# Side-chain replacements in a minibinder against a DUF4390 domain-containing protein

The starting design is a 70-residue minibinder that rests two helices against a DUF4390 domain-containing protein from a Xanthomonadales bacterium. All structures and outcomes described here reflect a computational model's reading of the interface, not laboratory measurements.

Target sequence: MRFYASLISLAVLVVAGCGRQDALDYGFVIRNVLISPAYQSLNIRLQQNLELSQQAREALEHGVTLSIRLEMELRNDNNMIVARRDVRHFYLRYLPLIERYQLSEEETGDLQSFSRLRHLLAVIDELNVQLSTGPLPTGSYELRTRIRLDESRLPTPMQLPAWFSRQWQHDSEWSVWPFEISA

Starting design: SPADDLSEEEREALLAYVRAQRPSPDDPQGLAAKRYLLLMLAGEGDPPPESAAGTNEDVEAEFEAWRREQ

Backbone model:
Amino acid sequence: MRFYASLISLAVLVVAGCGRQDALDYGFVIRNVLISPAYQSLNIRLQQNLELSQQAREALEHGVTLSIRLEMELRNDNNMIVARRDVRHFYLRYLPLIERYQLSEEETGDLQSFSRLRHLLAVIDELNVQLSTGPLPTGSYELRTRIRLDESRLPTPMQLPAWFSRQWQHDSEWSVWPFEISA
Amino acid sequence: SPADDLSEEEREALLAYVRAQRPSPDDPQGLAAKRYLLLMLAGEGDPPPESAAGTNEDVEAEFEAWRREQ
């Protein structure tokens, strides 16, 4: 009867609020977010550039676990939150005896290991996540995203020093990604 | 300096703060962080790549030995 392949929420906006990387050779930047509606959920592809500072890399290689926090928040056109804020935690470790970097995700228990830090970070640079939303009425929505190095999860001796050093500041700030749900 | 974004006074204050921390043996992340920060804030040298330090006293002893070798 009706065969039209319907499609398509198309609402990728260039994010004007992306902070300027003032000649720094490290930092977290969200380049693009692609949103595909699915049954009572959103399939989200995040494309990012994550670079750790020299101090963060050195701490990691000295056995300090680092935590990266991804936050996602869905709002409708009345600026009302329509699903709980989704928070994902990624832990980075270095195992010096076998010379490998480990990535674990707290929420799923997934664990991966890599010979190079760049390979570990590439996994987070290209994330595919599903956000459970329940039914979403037809309308306009905004997905807000932020990825940052979580200083609050650093070991206690490091928490005060991290506040004084710019090299511990890795924060994409909030980005806004509008999209539509159509019939 | 390894902490170029810190003033001399800030570095000295942070070093004193870190030296005052006493992570328990049940806190290996605190021990690793203290070990790293002592070496980084003191401004010199490559730390030993591996450490058997399981106590705060071991971390402090390693740091004093390392500093003497500098």

The binder's first helix lays Leu14 and Tyr17 against target Leu160 and Pro161, while Leu6, in the preceding loop, touches target Phe164. The second helix, from Gln29 to Met40, meets two target segments, Gln55 to Thr65 and Pro155 to Pro161. Each variant carries one replacement in the binder and is compared with the parent sequence, the best design up to that point.

## 1. A32L

A32L is predicted to leave binding about the same. Alanine in the second helix lies against target Gly63, and leucine does likewise. The larger side chain fits but finds no further partner, and Ala32 stays.

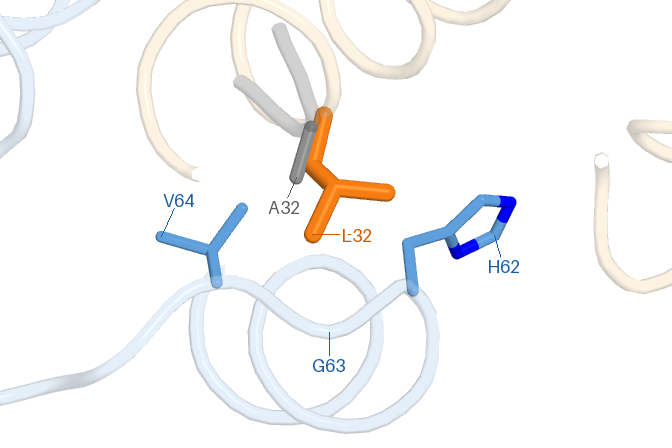
A32L near target His62, Gly63 and Val64, with the old side chain gray, the new one orange and target residues blue. In every panel, a dashed line is a polar contact in that particular model; the text goes by what most predictions agree on, which may be fewer bonds.

## 2. K34L

K34L may render the binder less potent than the parent sequence. Lys34, in the second helix, only grazes target Pro157, and the leucine variant cannot be placed with confidence. So light a contact does not explain the decline. Lysine is retained.

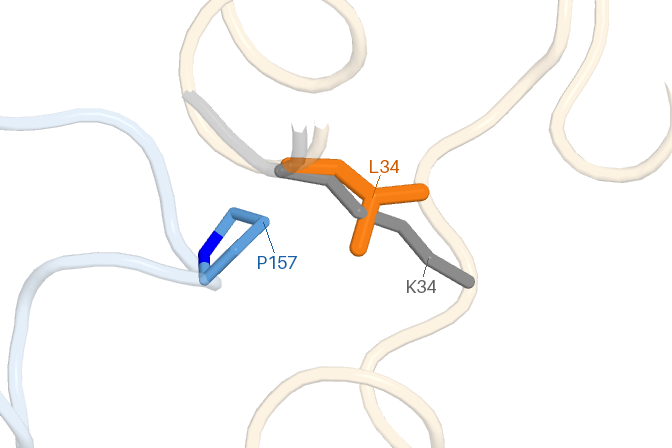
K34L beside target Pro157.

## 3. L37E

With L37E, predicted affinity falls sharply. Leu37 sits in the second helix against target Pro157, Met158 and Pro161, whereas glutamate yields no reliable binding arrangement. These nonpolar side chains offer nothing to compensate a buried carboxylate, which probably accounts for the loss. The replacement is discarded.

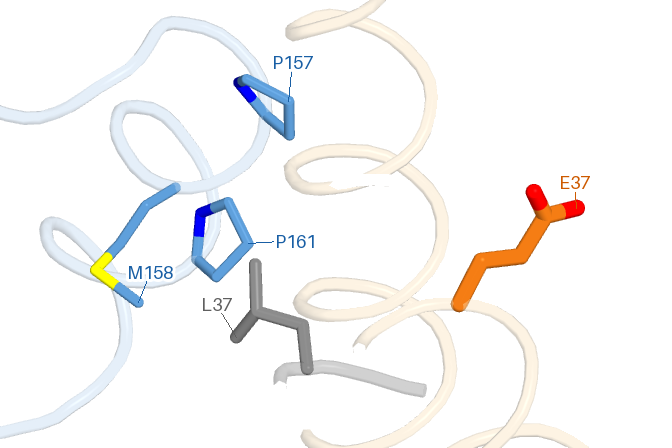
L37E overlaid on the parent's pose, with target Pro157, Met158 and Pro161.

## 4. Y36F

Y36F is expected to make the binder bind better. Tyr36, in the second helix, packs against target Glu58, Ala59, His62 and Met158 and hydrogen-bonds to the Gln55 backbone. Phenylalanine gives up that bond but packs against all five residues. The ring seems to matter more than the hydroxyl, whose bond may not repay the cost of shedding water. This variant becomes the parent sequence.

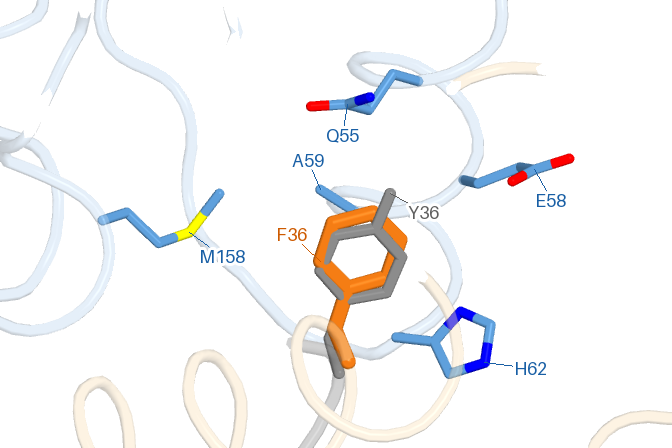
Y36F among target Gln55, Glu58, Ala59, His62 and Met158.

## 5. F36W

F36W is predicted to render the binder less potent. Tryptophan keeps phenylalanine's partners and adds target Trp168, but the binder shifts, making new contacts through Leu14, Tyr17 and Lys34. The larger ring may fit only by displacing the helix, so extra contacts need not mean a better fit. Phe36 remains.

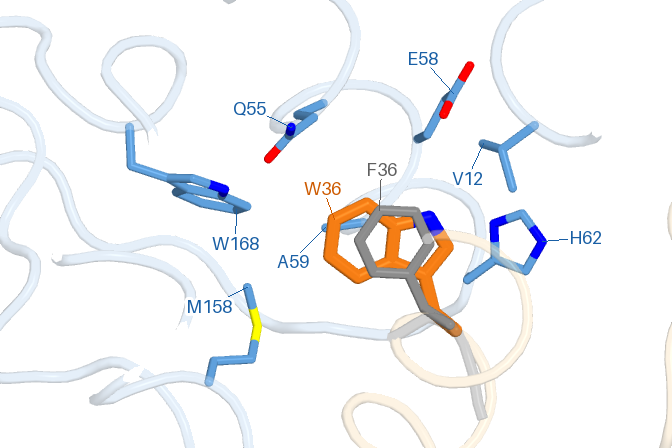
F36W with the parent overlaid on the variant's pose, showing target Gln55, Glu58, Ala59, His62, Met158 and Trp168.

## 6. V18R

For V18R, computed affinity decreases. Neither valine nor arginine at this first-helix position holds a steady target contact, yet binder Leu37 loses its packing against target Pro157. The effect may be indirect, through the binder's own packing, and Val18 is kept.

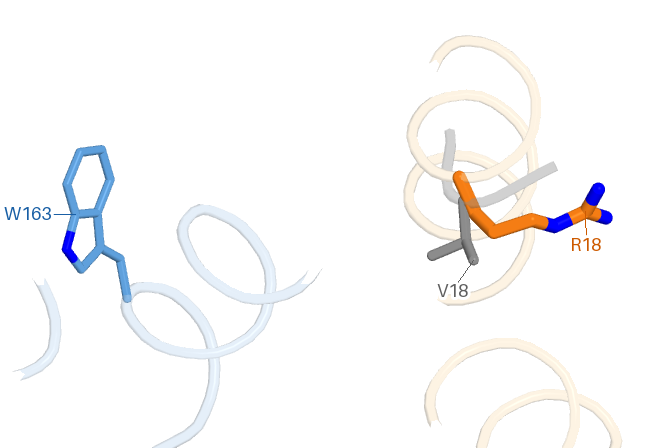
V18R near target Trp163.

## 7. Q29Y

Q29Y makes the binder bind far worse in the prediction. Gln29, early in the second helix, hydrogen-bonds to the backbones of target Gly63 and Thr65 and to the Thr65 side chain, while packing against Val64, Thr65 and Pro155. With tyrosine, no dependable pose emerges. A rigid ring presumably cannot reproduce the bonds of a flexible amide that both donates and accepts, and glutamine stays.

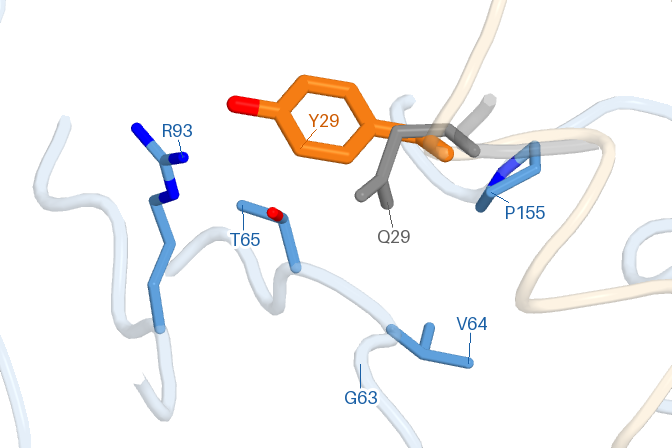
Q29Y with target Gly63, Val64, Thr65, Arg93 and Pro155.

## 8. P2Y

P2Y may leave the binder about as potent as its parent. Pro2, in the N-terminal loop, touches target Gln55 and uses its backbone to hydrogen-bond to Gln55 and Gln167. Tyrosine instead packs against Gln55, Pro161 and Ser165 and bonds to the Pro161 backbone. The exchange appears to balance out and is not adopted.

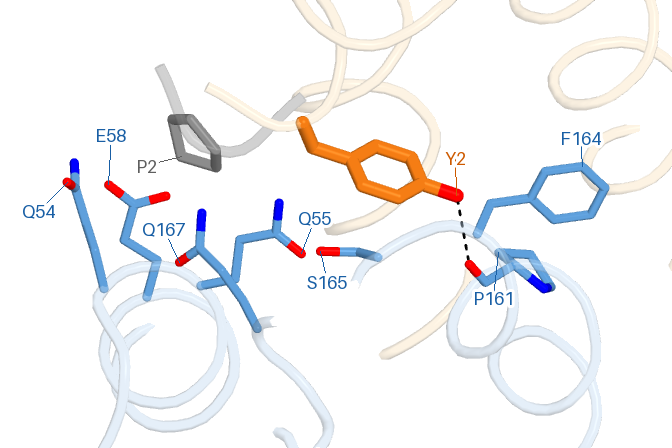
P2Y near target Gln55, Pro161, Ser165 and Gln167.

## 9. D4R

Variant D4R roughly matches the parent in predicted affinity. Asp4, in the same loop, has no lasting target contact, and arginine merely brushes target Gly17. Charge seems to matter little at this peripheral position, which keeps its aspartate.

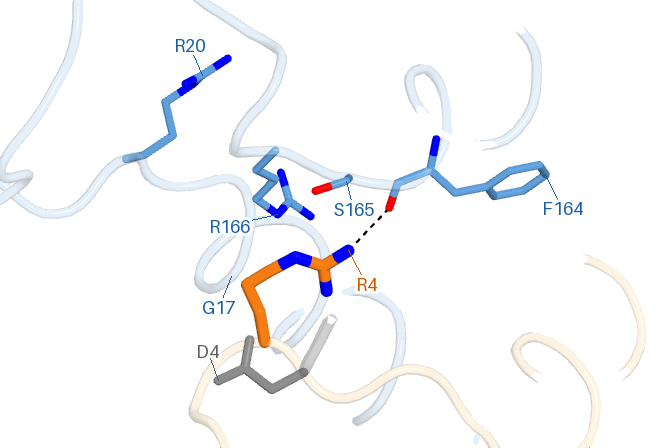
D4R near target Gly17, Arg20 and Arg166.

## 10. L37V

L37V is predicted to improve binding. In the current parent, Leu37 touches target Pro157 and Met158; valine touches Met158 and Pro161. The first helix also gains contacts: Leu14 meets target Leu160, and Tyr17 packs against Pro157 and bonds to the Thr156 backbone. Unlike glutamate, valine keeps the site nonpolar, and its smaller size may let both helices settle closer to the target. It is carried forward.

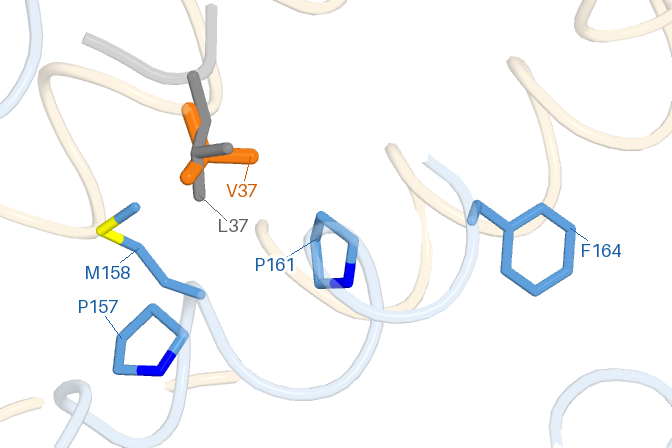
L37V with target Pro157, Met158, Pro161 and Phe164.

## 11. M40H

M40H is expected to leave potency essentially unchanged. Met40, late in the second helix, rests against target Gln55, whereas histidine hydrogen-bonds to Glu58. This polar edge apparently accepts either interaction, and methionine is retained.

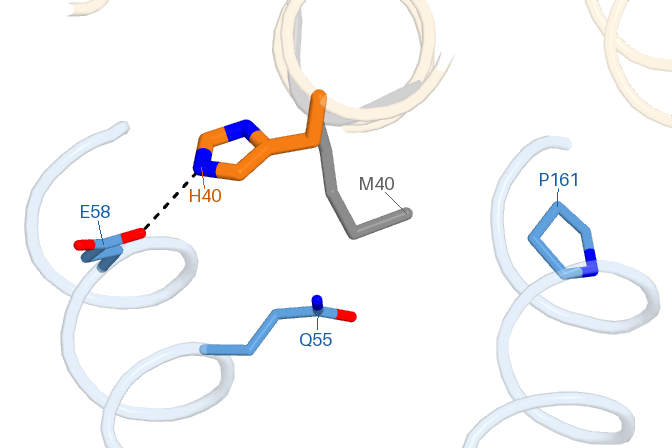
M40H near target Gln55, Glu58 and Pro161.

## 12. P2L

With P2L, modelled affinity stays about level. Pro2 has no steady contact in this parent. Leucine reaches target Gln55, but binder Phe36 and Met40 lose that residue, and Ala32 loses target Gly63. As with tyrosine, the contacts are rearranged without evident benefit, so Pro2 stays.

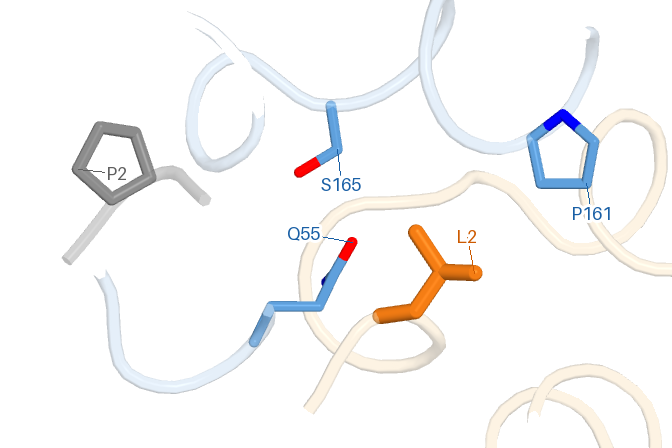
P2L with the parent overlaid on the variant's pose, showing target Gln55, Pro161 and Ser165.

## 13. F36H

F36H is predicted to make the binder bind much worse. The binder adopts a different pose, in which histidine touches target Leu160 and none of phenylalanine's partners. A smaller, more polar ring probably fills the original site poorly. Together with tyrosine and tryptophan, this suggests that both size and hydrophobicity matter here. Phe36 is kept.

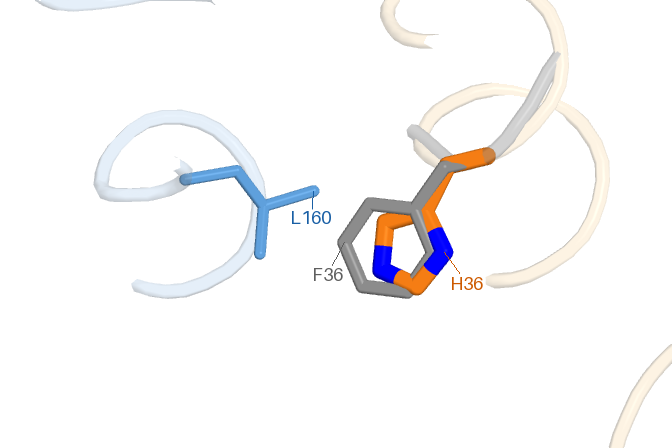
F36H with the parent overlaid on the variant's pose, showing target Leu160.

## 14. L6E

L6E may leave the binder as potent as before. Leu6, in the N-terminal loop, packs against target Phe164, while glutamate makes no persistent contact. Leucine's contribution therefore seems small, and the parent is unchanged.

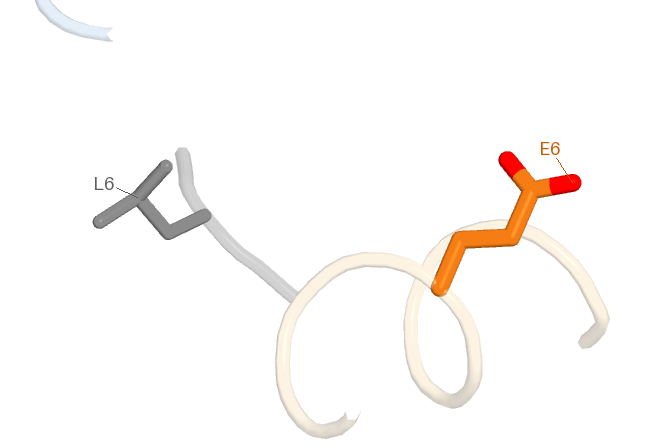
L6E with the parent overlaid on the variant's pose, and no target residue close enough to draw.

## 15. L6Y

For L6Y, predicted affinity increases. Tyrosine retains leucine's contact with target Phe164, adds packing against Pro161 and Ser165, and hydrogen-bonds to Gln55 and the Pro161 backbone. Binder Pro2 also comes to rest on target Gln54, Gln55 and Glu58. A ring with a polar tip plausibly anchors the loop in a way that neither leucine nor glutamate can. This variant becomes the parent sequence.

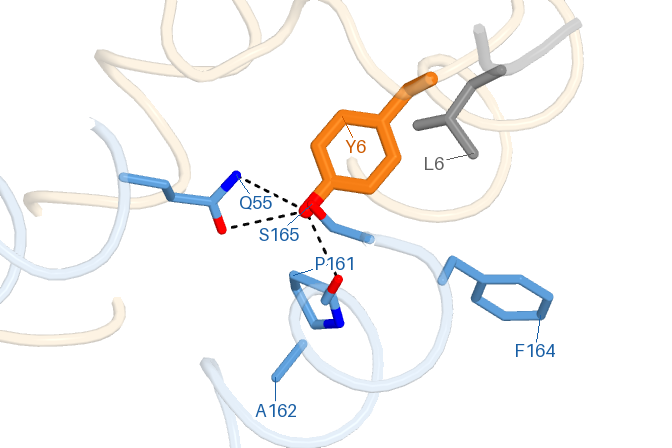
L6Y with target Gln55, Pro161, Ala162, Phe164 and Ser165.

## 16. L14I

L14I makes no clear difference to predicted binding. Both isomers pack from the first helix against target Leu160, Pro161 and Phe164. Elsewhere, binder Asp5, Glu10 and Tyr17 gain packing, while Asp5 loses a bond to the target Arg166 backbone and Val37 loses target Met158. The patch seems to tolerate either shape, and Leu14 stays.

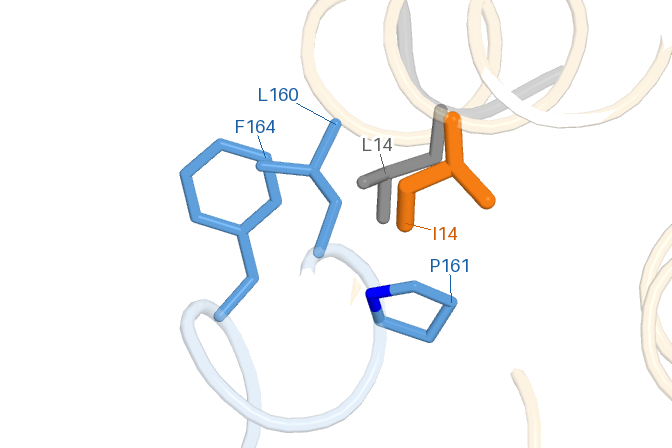
L14I against target Leu160, Pro161 and Phe164.

## The resulting design and what the target favors

The best design carries L6Y, Y36F and L37V. It is predicted to bind far better than the starting design, with a confidently modelled interface.

Final design: SPADDYSEEEREALLAYVRAQRPSPDDPQGLAAKRFVLLMLAGEGDPPPESAAGTNEDVEAEFEAWRREQ

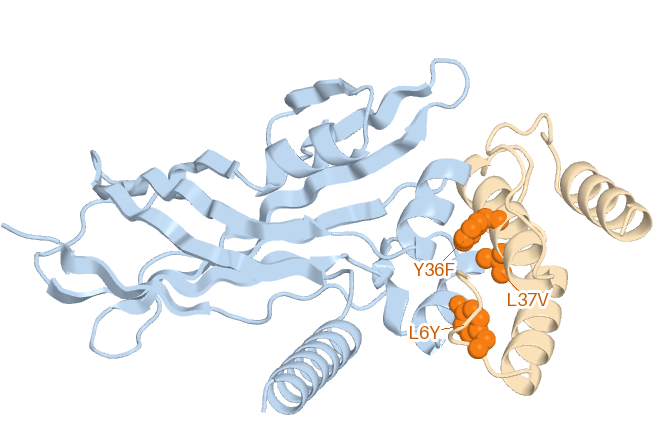
The final complex, with the target pale blue, the binder pale orange and the side chains at L6Y, Y36F and L37V as orange spheres.

The predictions favor a closely fitted nonpolar center with hydrogen bonds on either side. Binder position 36 does best with phenylalanine, set between target Met158 and the helix bearing Gln55 to His62. Position 37 prefers a small hydrophobe, valine, against target Met158 and Pro161. Leucine or isoleucine at position 14 covers target Leu160, Pro161 and Phe164, alongside binder Tyr17, whose replacement is untested. On one flank, binder Gln29 bonds to target Gly63 and Thr65; on the other, binder Tyr6 combines ring packing with bonds to target Gln55 and Pro161.

Binder positions 2, 4, 32 and 40 tolerate the replacements tried without gaining from them. The predictions argue most strongly against glutamate at 37, histidine at 36 and tyrosine at 29. They also disfavor tryptophan at 36, as well as arginine at 18 and leucine at 34, even though those two positions barely meet the target, if at all.